The target is a THUMP-like domain-containing protein from Tessaracoccus, possibly just one domain of it.

Target sequence: MDTVYATTFEVDEVLPYDVKVLRRWVADRGVGTLEIKKRAIDVDPAELRRKLRPKGLGAATLILARTLAGTVAIAARRVGR

Starting nanobody, numbered sequentially along the chain: QVQLVESGGGLVQAGGSLRLSCAASGSTPSIFLSGWYRQAPGKQRDFLAVIFNGGYTYYADSVKGRFTISRDNAKNTAYLQMNSLKVEDTAVYYCAAIVLGPHIQEYWGQGTQVTVSS

Structure prediction before any mutation:
Amino acid sequence: MDTVYATTFEVDEVLPYDVKVLRRWVADRGVGTLEIKKRAIDVDPAELRRKLRPKGLGAATLILARTLAGTVAIAARRVGR
Amino acid sequence: QVQLVESGGGLVQAGGSLRLSCAASGSTPSIFLSGWYRQAPGKQRDFLAVIFNGGYTYYADSVKGRFTISRDNAKNTAYLQMNSLKVEDTAVYYCAAIVLGPHIQEYWGQGTQVTVSS
Repeated sequence: MDTVYATTFEVDEVLPYDVKVLRRWVADRGVGTLEIKKRAIDVDPAELRRKLRPKGLGAATLILARTLAGTVAIAARRVGR
Repeated sequence: QVQLVESGGGLVQAGGSLRLSCAASGSTPSIFLSGWYRQAPGKQRDFLAVIFNGGYTYYADSVKGRFTISRDNAKNTAYLQMNSLKVEDTAVYYCAAIVLGPHIQEYWGQGTQVTVSS
């Protein structure tokens, strides 16, 4: 899984896993097409996507991962469009 | 390939203050998260505070209002300002960093002793 990050995505930033923080990030970036991926995290991606209210024209991927600081959201772009 | 070195530990009287530093050296400027943990004798390592490179911070309840984490990106250094110290704060304090490369990589410092005397 970690190798897939290196070969498929380019990481833009890392955010705390906090719905208010993520919703603001989605809005500030104008994200409308939001892909949510997870690794061993008990989160329903469809439910989270609804809470984040993606309404813009942009696209982004959030990868949820557990770290020493708890769950974080890795904001990334797919490589090779 | 990142080395973390803590400094600023020592002996302090209860009610006093210390400032810990965690200097990062090595190949990468992409430390996206820095954190502080501690371990007292006979206990598990406890989370204290974390700062993201965007400036978000989170604290354990036991240290809220007394400890402040900060970061100097130009010096690649994280700090923990510890005020109103209590004997219960006696522990070895560790810094940690999360670095992005092909994988998420977690680094730890060697630890610095903090001893709070009554």

All structures and binding effects described here come from computation, and none has been measured.

Q: What does mutating the binder from S to R at position 30 do?

A: S30, in CDR1, has no lasting contact with the target. The mutation is predicted to stabilize the complex and enters the baseline, the leading design on which each step builds. R30 hydrogen-bonds to the backbone of target D12, probably because its long side chain spans a gap that serine cannot.

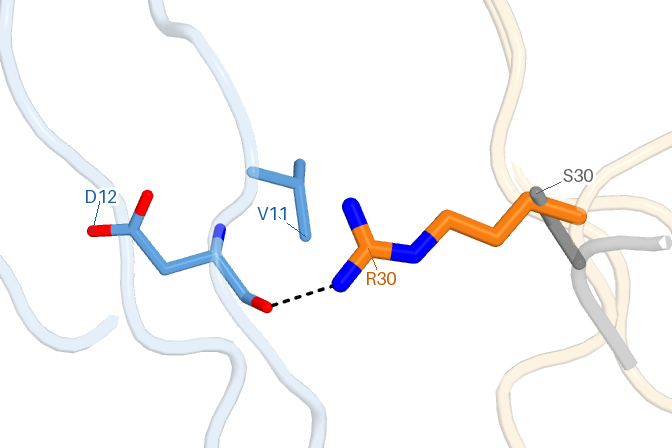
S to R at position 30 near target V11 and D12, with the old side chain gray, the new one orange and the target's residues blue. Here and below, any dashes link polar atoms that lie close in one sampled model; the text goes by what most predictions agree on, which may be fewer bonds.

Q: What about F to Y at position 52 with N to S at position 53?

A: In CDR2, F52 lies against target V14, L15, P16 and V72, while N53 only grazes target D12, E13 and V14. The pair is predicted to stabilize the complex and joins the baseline. Y52 keeps the same partners, S53 makes no lasting contact, and binder Y56 loses target L15. These contacts do not explain the gain, and neither mutation can be credited alone.

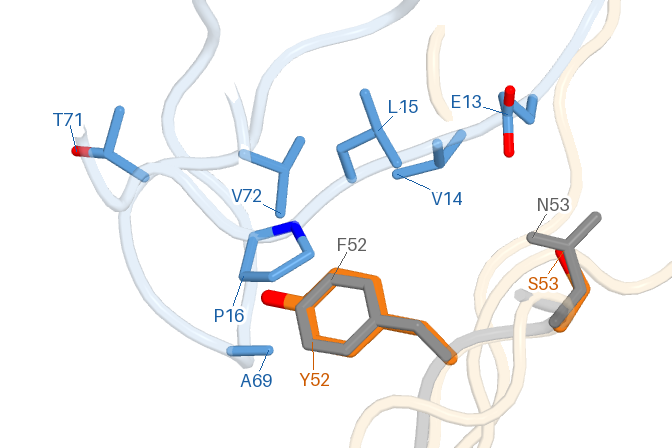
F to Y at position 52 and N to S at position 53, with target V14, L15, P16 and V72.

Q: How does L to Y at position 33 fare?

A: L33, in CDR1, rests on target A69. Tyrosine is predicted to destabilize the complex greatly, so leucine stays. The variant has no reliable modelled pose. The larger ring may be hard to fit among this baseline's side chains.

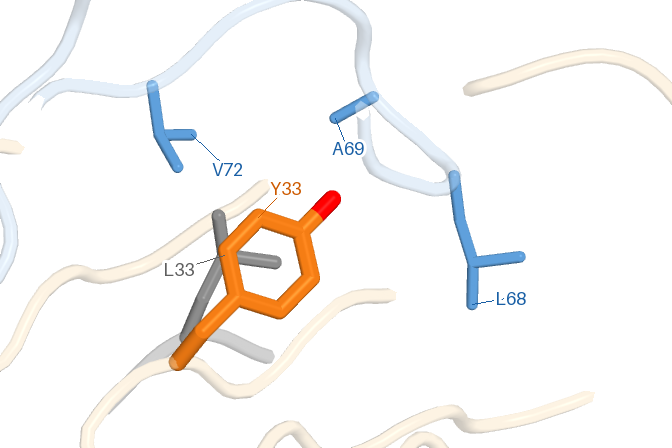
L to Y at position 33, with target L68, A69 and V72.

Q: And Q to R at position 105?

A: Q105, in CDR3, does not engage the target. The mutation is predicted to destabilize the complex and is dropped. R105 finds no partner either, but its neighbor I104 loses target T67, which suggests an indirect effect on the loop.

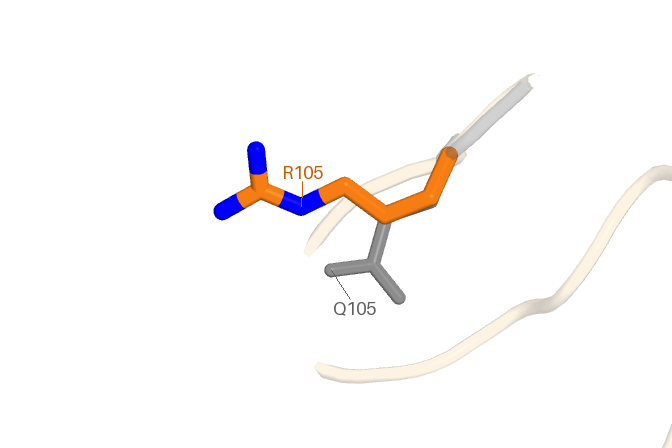
Q to R at position 105, with no target residue near enough to draw.

Q: What happens with E to D at position 106?

A: E106, in CDR3, touches target T67 and L68 and hydrogen-bonds to the L68 backbone. Aspartate is predicted to destabilize the complex, and the baseline stands. D106 still touches L68 but loses T67 and the hydrogen bond. The charge is unchanged, so shorter reach is the likely cause.

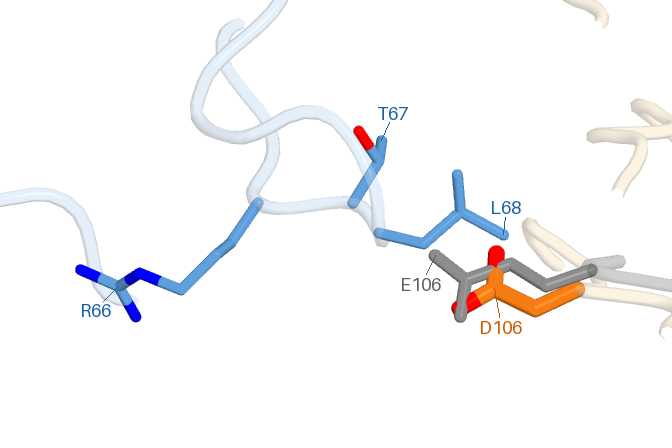
E to D at position 106, with target R66, T67 and L68.

Q: What comes of R to A at position 30 with I to V at position 104?

A: R30 bonds to the backbone of target D12, and I104, in CDR3, sits against target T67 and I74. Together the mutations are predicted to destabilize the complex severely, and both are discarded. A30 loses the bond and V104 merely brushes its partners, although binder Y56 regains target L15. The first step suggests that losing arginine matters, but valine's share is unknown.

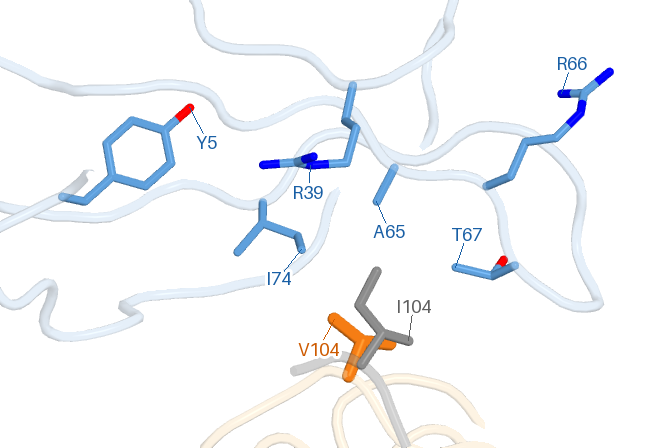
I to V at position 104, with target T67 and I74 among the nearby residues.

Q: How about F to I at position 32 with L to N at position 100?

A: F32, in CDR1, covers target V11, E13 and V14, and L100, in CDR3, meets target V11, V14 and I74. This step is predicted to destabilize the complex greatly and is not kept. No trustworthy pose emerges. Removing a ring and adding a polar amide may leave this largely hydrophobic patch poorly covered, though either could be responsible.

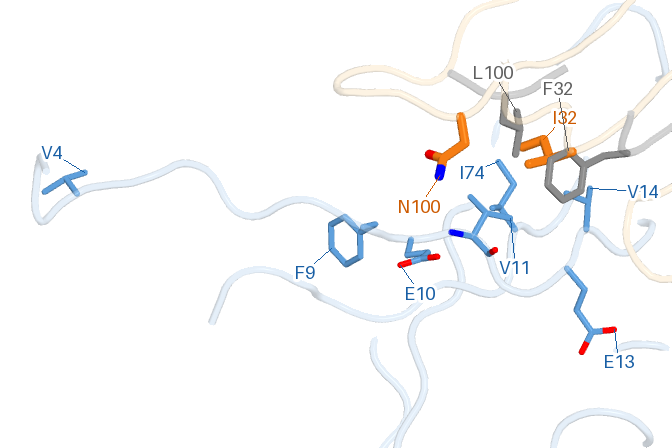
F to I at position 32 and L to N at position 100, with target V11, E13, V14 and I74.

Q: What follows from Y to R at position 56 with Y to D at position 58?

A: Both CDR2 tyrosines lean on target P16, and Y56 also reaches target V21. The combination is predicted to destabilize the complex sharply, so both stay tyrosine. The variant cannot be placed with confidence. Aromatic rings stack well on proline, and charged side chains are probably poor substitutes.

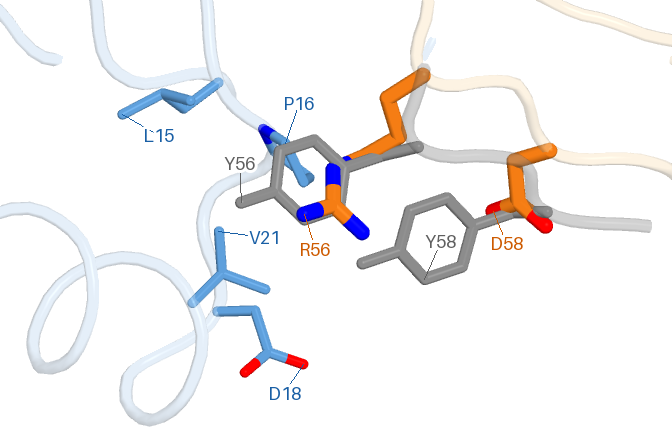
Y to R at position 56 and Y to D at position 58, with target L15, P16, D18 and V21.

Q: What is the effect of V to A at position 50?

A: V50, in CDR2, makes only glancing contact with target A69. Alanine is predicted to destabilize the complex greatly and is rejected. A50 has no lasting target contact, binder Y52 loses target V72, and binder Y56 picks up target L15. Valine may matter mainly by propping up the neighboring side chains.

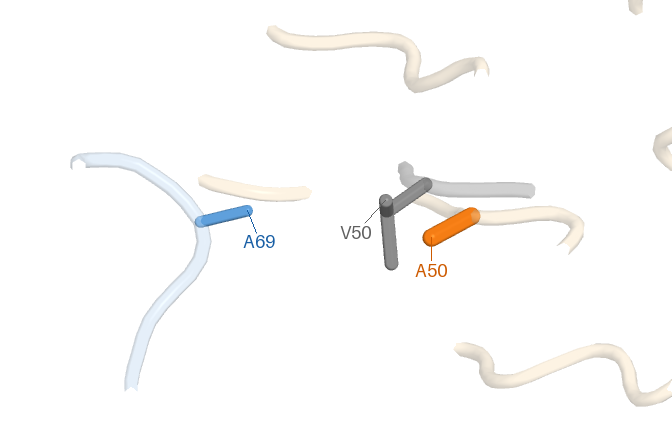
V to A at position 50, with target A69.

Q: And Y to L at position 52?

A: Y52 spans target V14, L15, P16 and V72. Leucine is predicted to destabilize the complex severely, leaving the baseline unchanged. Its pose is too uncertain to read. Since phenylalanine and tyrosine both cover this patch, it probably calls for a broad, flat ring rather than hydrophobicity alone.

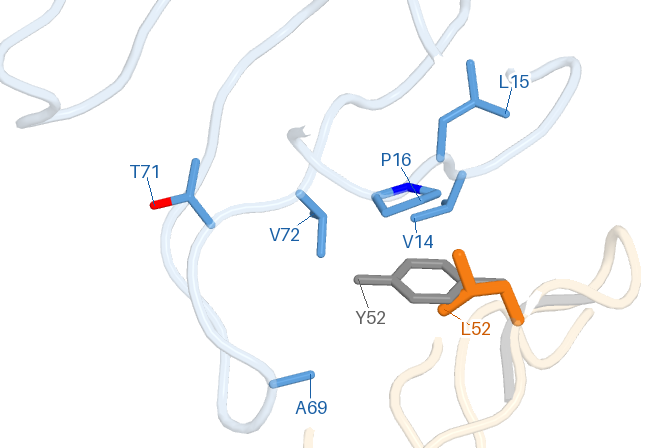
Y to L at position 52, overlaid on the earlier design's pose, with target V14, L15, P16 and V72.

Q: What does P to L at position 29 do alongside Y to L at position 56?

A: P29, in CDR1, has no regular target partner, while Y56 contacts target P16 and V21. The two mutations are predicted to destabilize the complex greatly, and neither is kept. L29 makes no lasting contact and L56 retains both partners, but in CDR3, L100 loses target I74 and I104 loses target T67. The binder may sit differently, though which mutation would cause that is unclear.

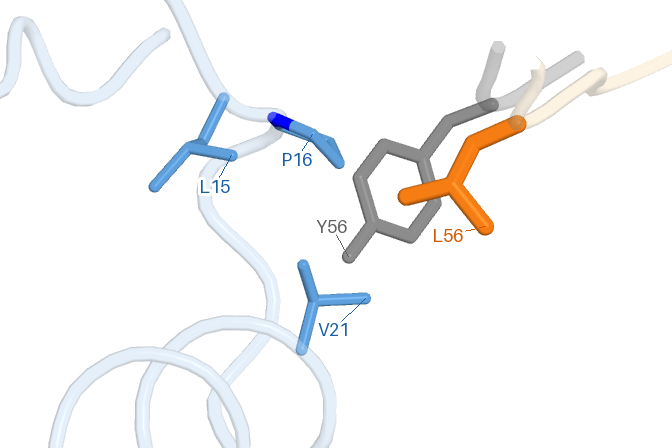
Y to L at position 56, with target L15, P16 and V21.

Q: What about P to I at position 29 with I to L at position 98?

A: P29 is free of steady target contacts, and I98, in CDR3, touches target T67 and L68. This pair is predicted to stabilize the complex and becomes part of the baseline. I29 stays unengaged, and L98 keeps only T67. Binder I104 trades target T67 for V11, while binder L100 lets go of target V11 and I74. CDR3 seems to resettle, but the contacts neither account for the gain nor single out one mutation.

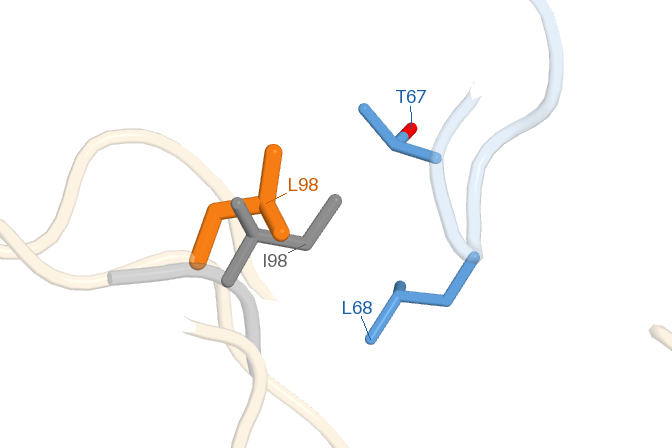
I to L at position 98, with target T67 and L68.

Q: On this baseline, how does E to D at position 106 fare?

A: E106 still touches target T67 and L68 and bonds to the L68 backbone. Aspartate is again predicted to destabilize the complex and is set aside. D106 loses T67 and the bond, and binder W108 loses L68. New contacts from binder L33 to target L68 and binder L98 to target V14 apparently do not compensate.

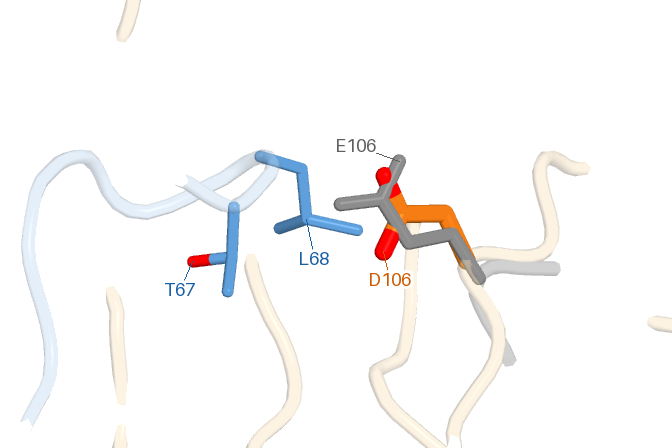
E to D at position 106, with target T67 and L68.

Q: And L to Y at position 33 on this baseline?

A: L33 still rests on target A69. This time tyrosine is predicted to leave the complex about as stable, and the baseline stays. Y33 contacts target T67 and A69 and hydrogen-bonds to T67 and the backbone of L68 and A69. Losses elsewhere may offset this: binder R30 drops a bond to the target V11 backbone, binder A96 leaves target L68, and binder L98 trades target T67 for V14. The mutations at 29 and 98 seem to make the ring tolerable.

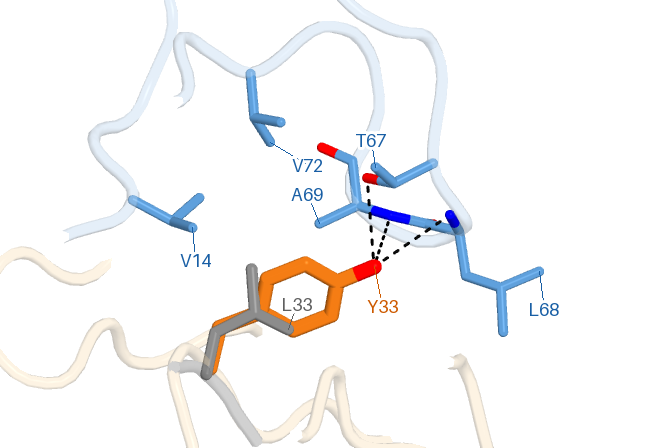
L to Y at position 33, with target V14, T67, L68 and A69.

Q: What if L to Y at position 33 comes with E to D at position 106?

A: L33 meets target A69, and E106 holds target T67 and L68, including the backbone bond. The pair is predicted to leave stability essentially unchanged and is not adopted. Y33 forms the same hydrogen bonds as before, and D106 now bonds to the L68 backbone, although binder A96 again loses L68. Tyrosine may settle this target loop where the shorter acid can reach it.

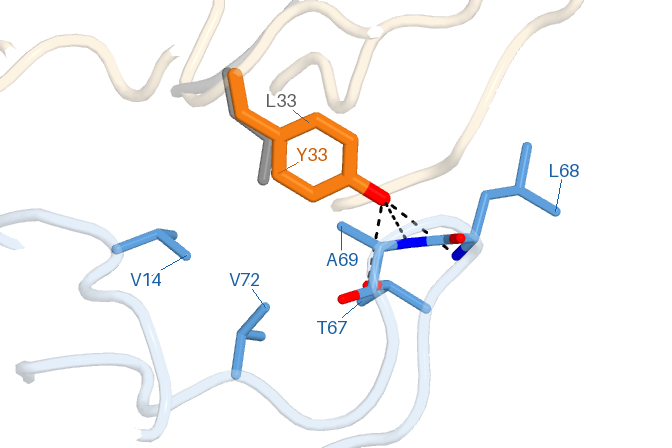
L to Y at position 33, with target T67, L68, A69 and V72.

Q: What results from R to K at position 30 with E to D at position 106?

A: R30 bonds to the backbone of target V11 and D12, and E106 to that of target L68. These mutations are predicted to destabilize the complex greatly and are discarded. K30 only skims D12, and D106 touches L68 without the bond. Aspartate alone costs less, so lysine probably adds to the loss, lacking arginine's forked hydrogen-bonding tip.

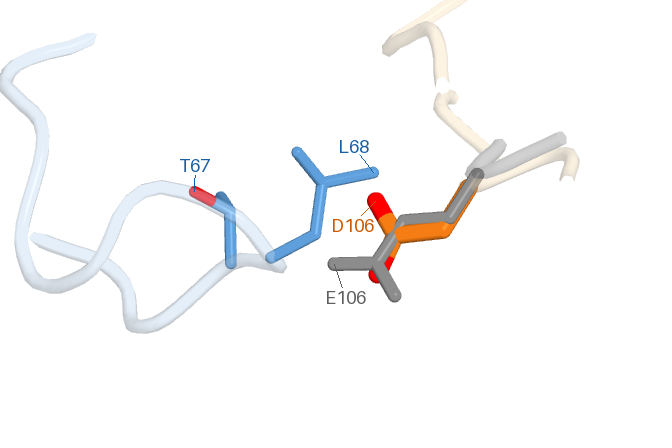
E to D at position 106, with target T67 and L68.

Q: How about I to D at position 104 with Y to D at position 107?

A: I104 nestles against target V11 and I74, while Y107 lightly touches target L68. The step is predicted to destabilize the complex and is not carried forward. Neither aspartate holds a contact, and binder W108 loses L68, though binder L100 returns to V11 and I74. Charges probably suit these hydrophobic partners poorly, but the two effects cannot be separated.

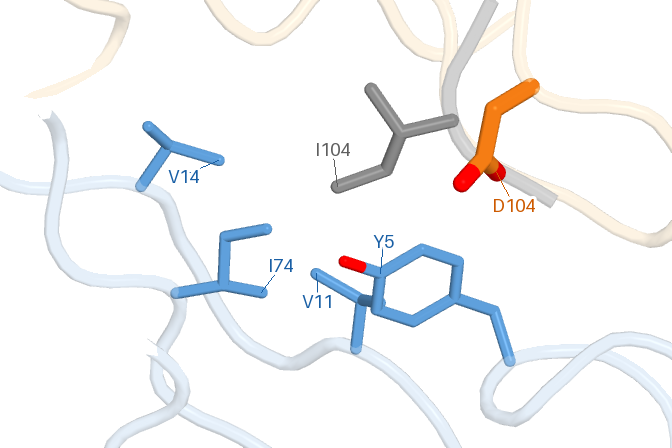
I to D at position 104, with target Y5, V11, V14 and I74.

The best design overall carries I29, R30, Y52, S53 and L98. It is predicted to form a much more stable complex than the starting nanobody, with moderate confidence in the modelled interface.

Final sequence: QVQLVESGGGLVQAGGSLRLSCAASGSTIRIFLSGWYRQAPGKQRDFLAVIYSGGYTYYADSVKGRFTISRDNAKNTAYLQMNSLKVEDTAVYYCAALVLGPHIQEYWGQGTQVTVSS

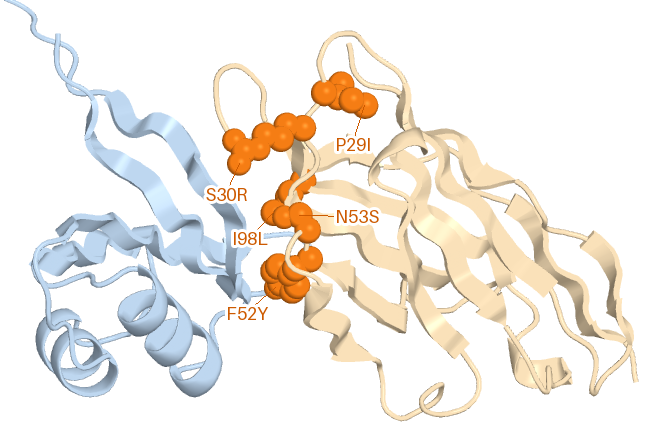
The whole final complex, with the target pale blue, the binder pale orange and the side chains that differ from the start as orange spheres.

Q: What does this target want from a binder?

A: Along the target strand from V11 to P16, the predictions favor arginine at binder position 30 for backbone hydrogen bonds and an aromatic ring at 52, with valine at 50 as its likely support. They also favor keeping F32, Y56, Y58, L100 and I104 around this mostly hydrophobic surface, although those were changed only in pairs.

At the target loop from T67 to A69, the modelled interface relies on binder Y37 and E106 for bonds to the L68 backbone, with L33, A96, L98 and W108 supplying nonpolar contact. Tyrosine at 33 is at best neutral, and aspartate at 106 is tolerated only beside it.

The predictions argue against shortening side chains that must reach the target backbone, replacing hydrophobic contacts with polar or charged groups, and assuming that positions with little contact, such as 50 and 105, are free to change.